Designing a minibinder against a ComF family protein from Holdemania

Target, the Holdemania ComF family protein: MMFVDDSLCGVCRSQLTPVSHQVKLGGLTVRGLVVYDEAFMKMLVQYKECMDEALQDVFLQPWRDRLRRRYRHFTLVPMPSSRAKREKRGFDTISQLFSGLRLPIVELLEKTEDYVQQGSAFQRQQAASHIRLIPGAPIPDGKLLLIDDVLTTGSTLNAAHALLPAADQALVLAVNQRFLPPSFAPFRKLRCQKSAE

Starting binder: MSIIVRRLQRDTVRVTVRLDGRTFSAYGPLMRRRGRLQVAFYARGRSWVVEIISPRRARLFVRRDGRYVRIARGPLRLIN

A model of the two together, with the target as the first chain:
Amino acid sequence: MMFVDDSLCGVCRSQLTPVSHQVKLGGLTVRGLVVYDEAFMKMLVQYKECMDEALQDVFLQPWRDRLRRRYRHFTLVPMPSSRAKREKRGFDTISQLFSGLRLPIVELLEKTEDYVQQGSAFQRQQAASHIRLIPGAPIPDGKLLLIDDVLTTGSTLNAAHALLPAADQALVLAVNQRFLPPSFAPFRKLRCQKSAE
Amino acid sequence: MSIIVRRLQRDTVRVTVRLDGRTFSAYGPLMRRRGRLQVAFYARGRSWVVEIISPRRARLFVRRDGRYVRIARGPLRLIN
């Protein structure tokens, strides 16, 4: 009887396609680790549904030491989740996904939807940007690294960069294929034809 | 409540907090704001700030309901 669970990172990770690619998104440079594909989506959904802290390092393990060295002088700034989701889970999913790097994490951003229902006219205008700076949050002097799970359109990361212009680098787990060079696409690796399948 | 701040690098510290019989640690940036040192960090699913009042005293804040609330003060130990 095989005992296999998503906690067996080797099995799940073999279905992911590593990319380790940098994407230029306006003034922001985004590094991604894997392709955002169906295998990644299934793995991320299961991680979020299980809320299992033992799986927190499942996505970063192959790159953990290199990323820790690369970003050793950075403070990580997570893209915000809604207040309701954070209270339901008891933790911030993005912060947990990157906690294995053992780097500083500081929440500086929040979703405007958590605030709009009570807000003034100015705060209602801010809701159009989807995120804002947390009032009174202490902004570190050093280097900031924006972190998120997926680069899909980049709208949230662009908004965060606009609020924190000194944060010109981001790290995500997965990158949408639209941002990858044509020579590195999953369909291209099939077309390249491995003679020994 | 007591707090230990250990300097790891020029601008990064490890903060250890003893609060209500529990001890927890995290990494955070050391910052200077209006003449006082602060450390912001994430631990136990929440955001915290330690404000250093003097070499031996600190205040502890936790983020609740979208804002930081002072919840304790006590002895501080700084370690190089």
């Amino acid at each position: 009887m095989m005992f296999v669970d998503d906690s067996l990172c080797g099995v799940c990770r073999s279905q992911l396609t590593p990319v380790s690619h940098q994407v230029k998104l306006g003034g922001l440079t985004v590094r991604g680790l894997v392709v955002y594909d169906e295998a990644f989506m299934k793995m991320l959904v299961q991680y979020k549904e299980c809320m299992d802290e033992a799986l927190q390092d499942v996505f970063l393990q192959p790159w953990r030491d290199r990323l820790r060295r690369r970003y050793r002088h950075f403070t990580l700034v997570p893209m915000p989740s809604s207040r309701a989701k954070r209270e339901k889970r008891g933790f911030d999913t993005i912060s947990q996904l990157f906690s294995g790097l053992r780097l500083p994490i500081v929440e500086l951003l929040e979703k405007t939807e958590d605030y709009v229902q009570q807000g003034s006219a100015f705060q209602r205008q801010q809701a159009a940007s989807h995120i804002r700076l947390i009032p009174g949050a202490p902004i570190p002097d050093g280097k900031l690294l924006l972190i998120d799970d997926v680069l899909t359109t980049g709208s949230t990361l662009n908004a965060a960069h606009a609020l924190l212009p000194a944060a010109d680098q981001a790290l995500v787990l997965a990158v949408n294929q639209r941002f990858l060079p044509p020579s590195f696409a999953p369909f291209r690796k099939l077309r390249c034809q491995k003679s020994a399948e | 409540m007591s707090i230990i701040v250990r300097r790891l690098q020029r601008d990064t510290v490890r903060v250890t907090v003893r609060l209500d019989g529990r001890t927890f640690s995290a990494y955070g940036p050391l910052m200077r704001r209006r003449g006082r040192l602060q450390v912001a960090f994430y631990a136990r699913g929440r955001s915290w700030v330690v404000e250093i009042i003097s070499p031996r005293r600190a205040r502890l804040f936790v983020r609740r309901d979208g804002r930081y609330v002072r919840i304790a003060r006590g002895p501080l130990r700084l370690i190089n």

All complexes described here were modeled, and the binding outcomes are predictions drawn from them rather than measurements.

Trial 1 made Y27->R/R63->Y in the starting binder, and predicted affinity decreased. Binder Y27 had rested against target R102 and P104, which arginine only grazed. Binder R63 had formed salt bridges with target E107 and E110, whereas tyrosine offered a hydrogen bond to E110. Either loss could have outweighed the removal of a positive charge near target R86. The starting design stayed the current lead.

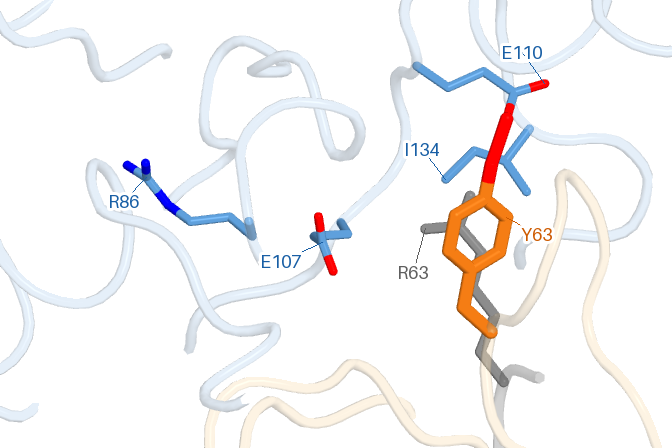
Binder R63->Y near target R86, E107, E110 and I134, with the old side chain in gray, the new one in orange and target residues in blue. Each close-up shows one of several predicted models, with close polar atoms joined by dashes; the discussion ignores those that don't recur across predictions.

Trial 2 tested Y27->I/Y42->R, which the model rated less likely to bind. The isoleucine reached target P104 but not R102. Binder Y42 had hydrogen bonded to the backbone of target D92, lain against S95 and paired its own backbone with that of I105. Arginine gave these up while gaining a salt bridge to target E107, possibly a poor exchange. Neither mutation was kept.

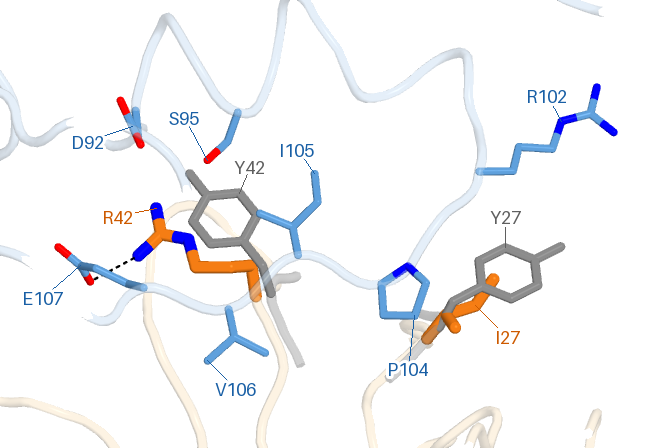
Binder Y27->I/Y42->R with target D92, S95, R102, P104, I105 and E107.

In trial 3, M31->F/S47->L sharply decreased predicted affinity and was discarded. Binder M31 had sat against target P138 and P140, and binder S47 had hydrogen bonded to target E107. Leucine cannot make that side-chain bond, but the variant could not be placed reliably on the target, so the cause remained uncertain.

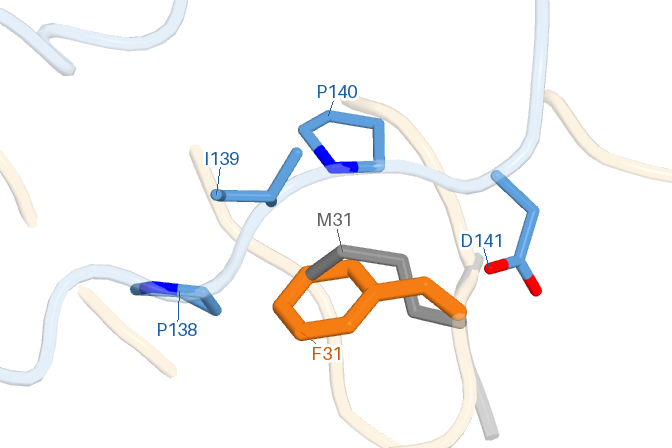
Binder M31->F laid onto the earlier design's pose, beside target P138, I139, P140 and D141.

With Y42->F/Y68->F in trial 4, predicted affinity fell, and the current lead stood. Both mutations removed a hydroxyl. Binder F42 held on to target S95 and I105 but lost the hydrogen bond to D92 and the packing against D92 and E107. Binder Y68 had been only marginally in contact, so position 42 seemed the likelier cause.

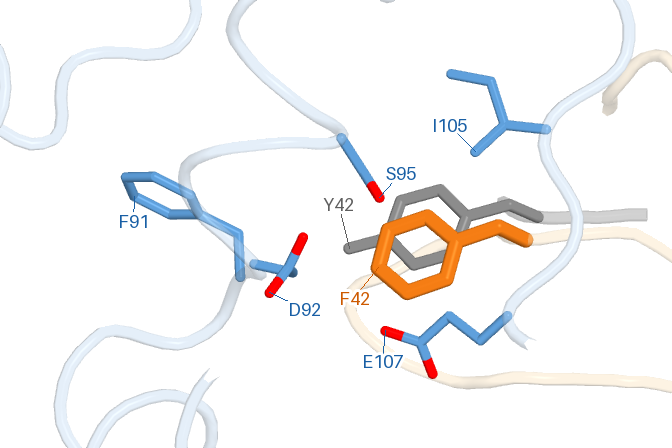
Binder Y42->F among target F91, D92, S95, I105 and E107.

Trial 5, P29->L/S47->L, gave a design far less likely to bind, by the model, and it was dropped. No dependable complex emerged. Binder P29 had nestled against target T75, V106 and P140, where leucine may have fitted poorly. Sharing S47->L with trial 3 cast suspicion on replacing a small polar partner of target E107, although that mutation was not tested alone.

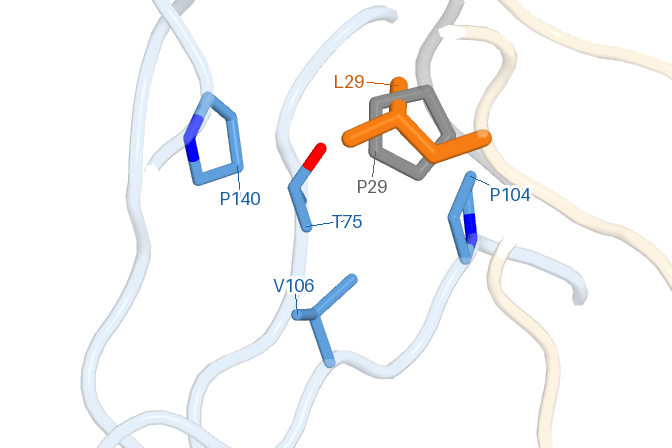
Binder P29->L beside target T75, P104, V106 and P140.

Trial 6 introduced R32->K/Y42->H, and predicted affinity decreased. Binder position 32 made no lasting contact with either side chain. Histidine at 42 preserved the backbone pairing with target I105 and touched S95 and E107, but no longer reached D92. The smaller ring may have filled this site less well, and the pair was set aside.

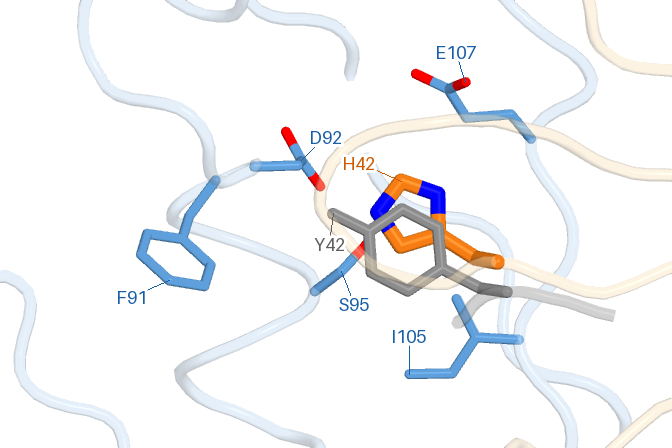
Binder Y42->H among target F91, D92, S95, I105 and E107.

In trial 7, P29->Q/R33->I left predicted affinity about the same. Binder Q29 hydrogen bonded to target T75 and touched P104 in place of V106, while binder I33 met target P138 as the arginine had. Position 29 therefore did not seem to require proline, but the current lead was unchanged.

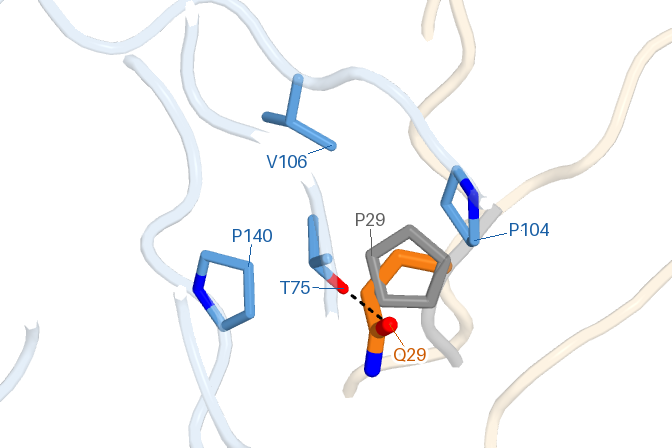
Binder P29->Q beside target T75, P104, V106 and P140.

Trial 8 tried Q9->E/Y27->E, and predicted affinity dropped steeply. The model found no trustworthy arrangement, and the variant was rejected. Binder Q9 had hydrogen bonded to target H73, and binder Y27 had covered target R102 and P104. Glutamate might look attractive beside an arginine, but it lacks the broad ring face that probably suited this patch. The contribution of Q9->E could not be separated.

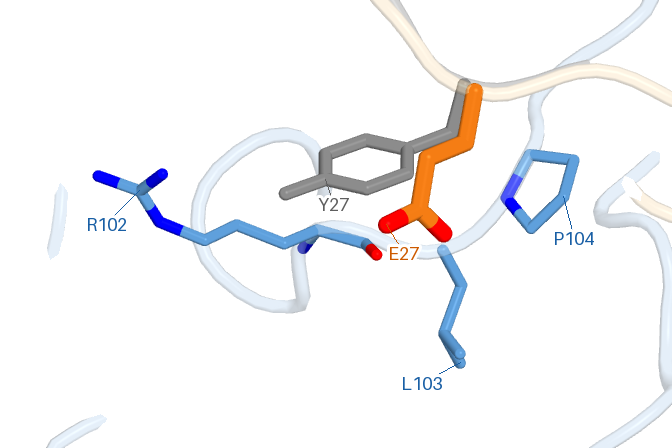
Binder Y27->E next to target R102, L103 and P104.

Trial 9 made D11->N/Y42->W, and predicted affinity increased. Binder W42 kept the backbone pairing with target I105 and the packing against S95, I105 and E107, though it lost the bond to D92. Phenylalanine and histidine had lost that bond too, so the larger ring may have compensated where they could not. Binder N11 removed a negative charge but had no stable partner, and the contacts did not settle which mutation helped. This became the current lead.

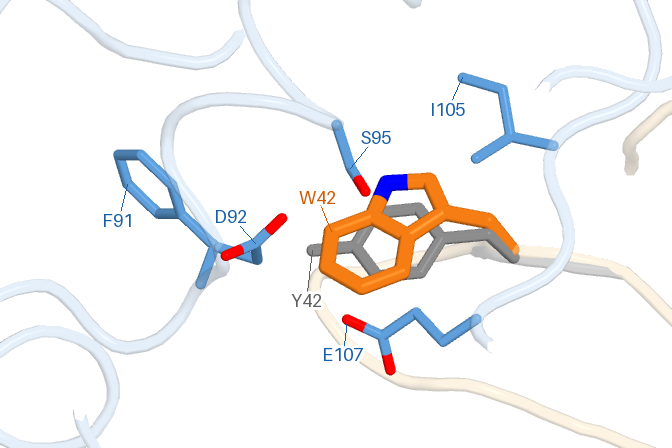
Binder Y42->W among target F91, D92, S95, I105 and E107.

In trial 10, Y27->R/F41->Y made the design much less likely to bind, by the model, and was not adopted. There was no reliable complex to inspect. Binder F41 had only brushed target I105, while Y27->R had also featured in the decrease of trial 1. Losing the ring over target R102 and P104 was thus a plausible cause.

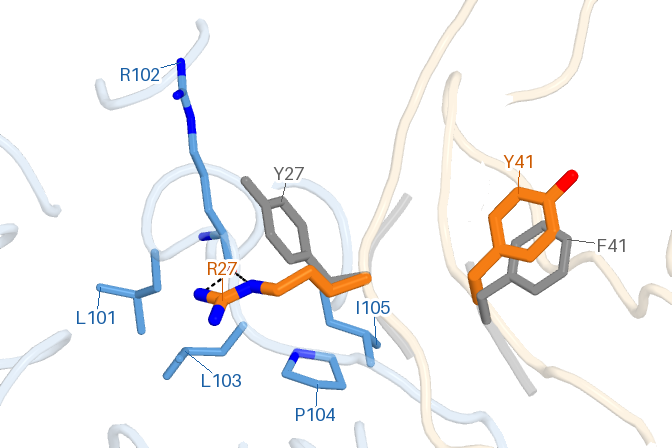
Binder Y27->R/F41->Y along target L101 to I105.

Trial 11 brought in T12->Q/R46->S, which raised predicted affinity. Binder T12 had simply leaned on target P104. The longer glutamine retained that contact and also hydrogen bonded to the backbone of target R72. This was the most visible explanation, although removing the charge at binder position 46, which had no persistent contact before or after, may have contributed. Both mutations joined the current lead.

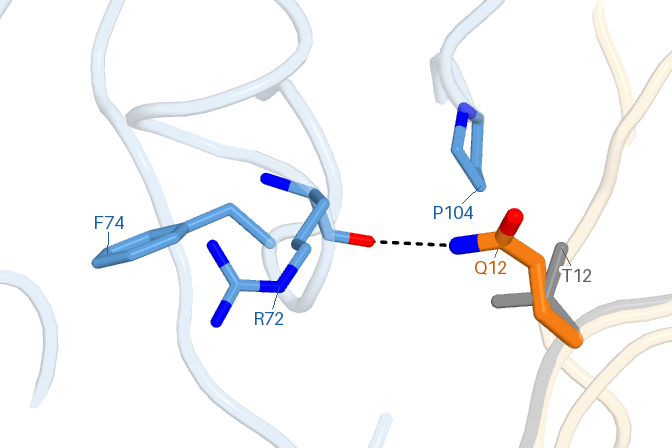
Binder T12->Q with target R72, F74 and P104.

For trial 12, Y27->W/F41->W produced a large decrease in predicted affinity, so the current lead stayed. The model could not settle on a binding mode. Both mutations enlarged aromatic side chains on neighboring binder strands, near target R102 to I105. Crowding was conceivable, but no contacts were available to show it or to single out either tryptophan.

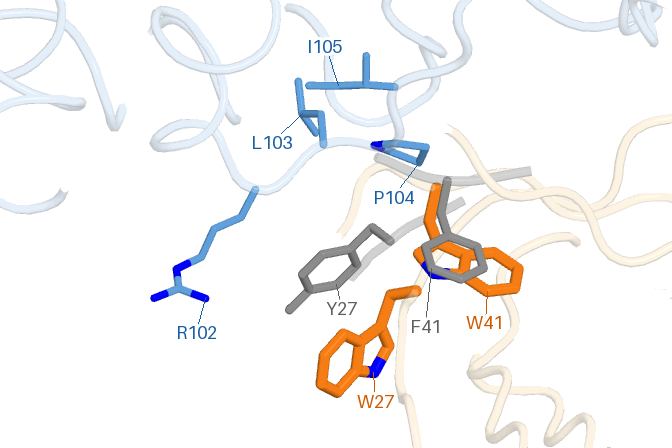
Binder Y27->W/F41->W along target R102, L103, P104 and I105.

Trial 13 combined P29->A/M31->F, and the model rated the result more likely to bind. Binder A29 stayed against target T75 and P140 and exchanged V106 for P104. Binder F31 lay on target P138 and P140 as methionine had, and aromatic faces generally pack well against proline rings. Elsewhere, binder R10 came to rest on target H73, and binder N11 bonded to the backbone of target D141. Removing a strand proline may have let the binder settle differently, but the credit belonged to the pair, which was carried forward.

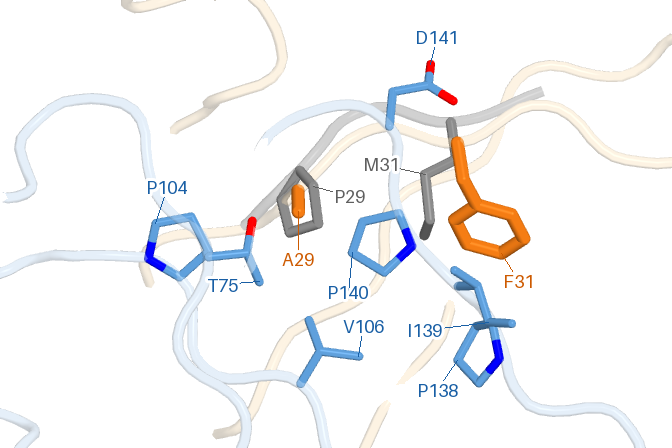
Binder P29->A/M31->F with target T75, P104, V106 and P138 to D141.

In trial 14, N11->L/Y27->W made little difference to predicted affinity and was not retained. Binder W27 covered target R102, L103 and P104, as tyrosine did in the current lead. Binder L11 still touched target D141 but lost the hydrogen bond, while binder Q9 gained one to the backbone of target R72. Tryptophan was tolerated at 27 here, which pointed to F41->W, or the two tryptophans together, as the likelier problem in trial 12.

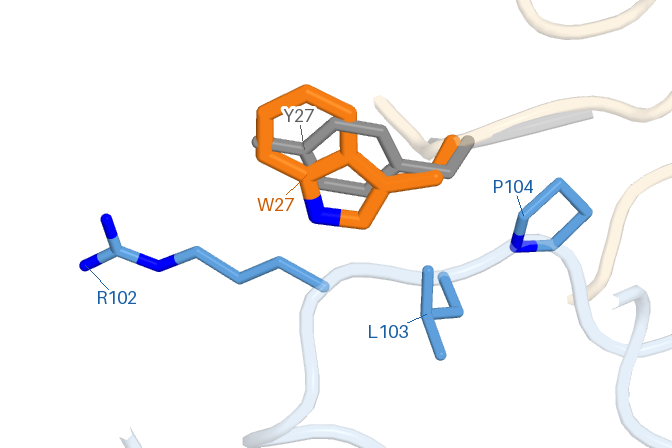
Binder Y27->W next to target R102, L103 and P104.

Trial 15, R10->Y/F41->Y, was about as likely to bind as the current lead, by the model, and did not replace it. Binder Y10 packed and hydrogen bonded with target R72 as well as H73. However, the bonds from binder Q9 to target H73 and from binder Q12 to the backbone of target F74 disappeared, perhaps canceling the gain. Binder Y41 only skimmed target I105, and its apparent harmlessness strengthened the case against Y27->R in trial 10.

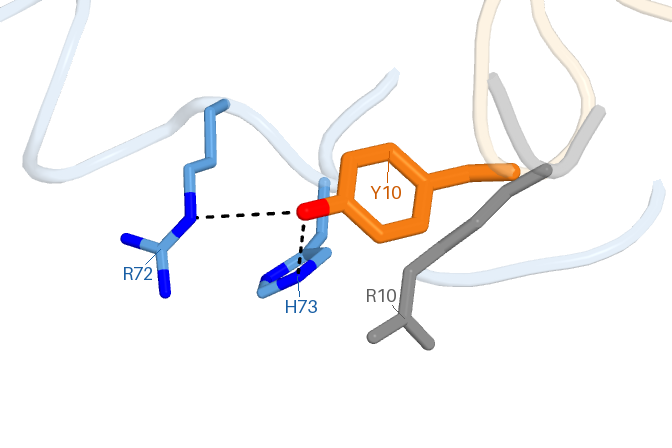
Binder R10->Y beside target R72 and H73.

After L30->D/D65->E in trial 16, predicted affinity was essentially unchanged, and the current lead remained. Binder position 30 bonded to target D141 backbone to backbone, which probably explained why even an acidic side chain was accepted. Binder D65 had by then only a glancing contact with target R83, so little was lost when glutamate found no partner.

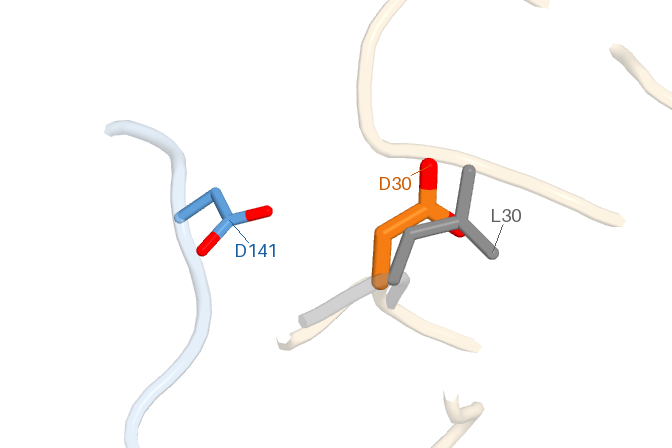
Binder L30->D beside target D141.

Trial 17 tested Q9->S/W42->Y, and predicted affinity held roughly level. The restored tyrosine regained its bond to the backbone of target D92 but lacked tryptophan's contact with Q96. The short serine hardly reached target H73, and binder N11 let go of target D141. These shifts may have balanced, or the two rings may have been similarly suitable in this background. The current lead kept Q9 and W42.

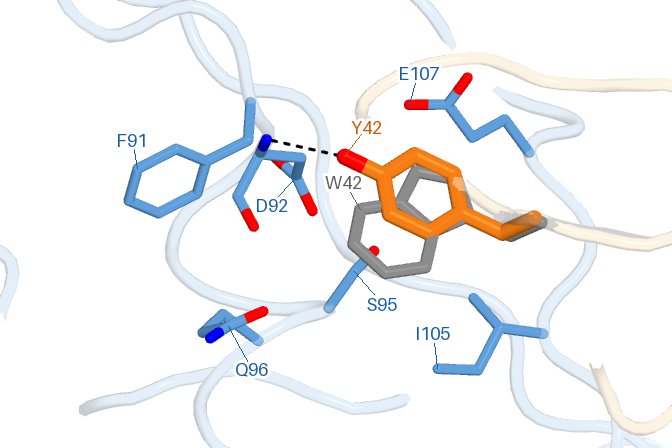
Binder W42->Y among target F91, D92, S95, Q96, I105 and E107.

Trial 18 made L30->K/R33->N, with no appreciable change in predicted affinity. Binder K30 maintained the backbone bond to target D141, just as leucine and aspartate had. Binder N33 lost the arginine's hydrogen bonds to the backbone of target G136 and A137, suggesting that they added little. Neither mutation was taken up.

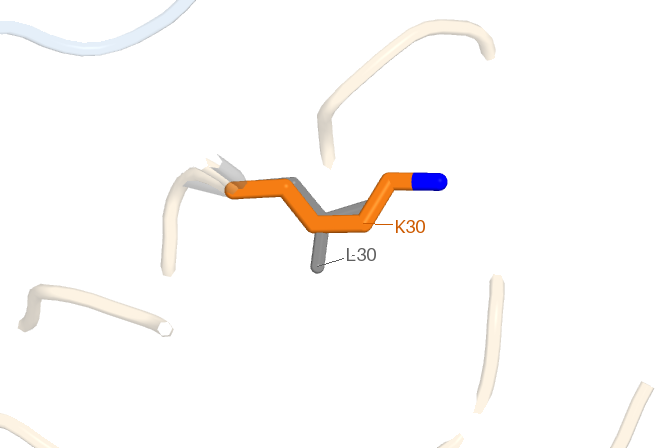
Binder L30->K, with no target residue near enough to be drawn.

The best design overall came from trial 13. It carried D11->N/T12->Q/P29->A/M31->F/Y42->W/R46->S and was, by the model, far more likely to bind than the starting binder.

Final binder: MSIIVRRLQRNQVRVTVRLDGRTFSAYGALFRRRGRLQVAFWARGSSWVVEIISPRRARLFVRRDGRYVRIARGPLRLIN

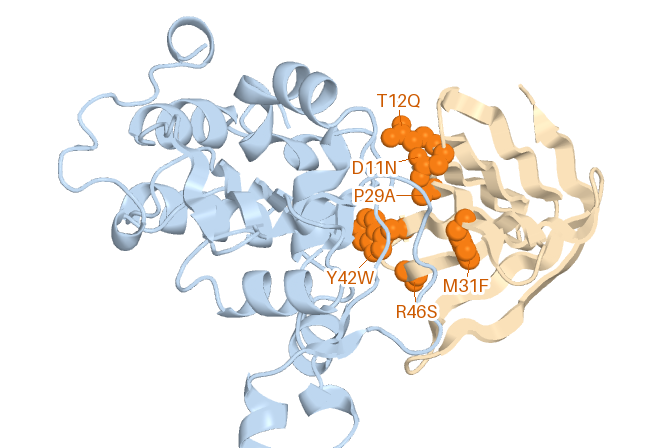
The whole final complex, with the target in pale blue, the binder in pale orange and side chains that differ from the start as orange spheres.

Taken together, the predictions favored large aromatic side chains along target R102 to E107. Binder position 27 accepted tyrosine or tryptophan over target R102, L103 and P104. Position 42 did best with tryptophan or tyrosine against target S95, I105 and E107, with its backbone paired to I105. Around target T75, P138 and P140, the preferred combination was a small alanine at binder position 29 and phenylalanine at 31. Because mutations came in pairs, these individual preferences are inferences.

Around that packing, the predictions favored polar partners: binder Q12 reaching the backbone of target R72 and F74, binder S47 bonding to target E107, and binder R63 pairing with target E107 and E110. Binder positions 9 to 11, near target H73 and D141, tolerated some exchange of contacts. Position 33 was also permissive, as was 30, which bound through its backbone.

The changes to avoid, by the model, were arginine, isoleucine or glutamate at binder position 27, and arginine, histidine or phenylalanine at 42. Leucine at 47 and tryptophan at 41 appeared only in designs with large predicted losses. Glutamate at 9, leucine at 29 and tyrosine at 63 also accompanied decreases, though each came with another suspect mutation.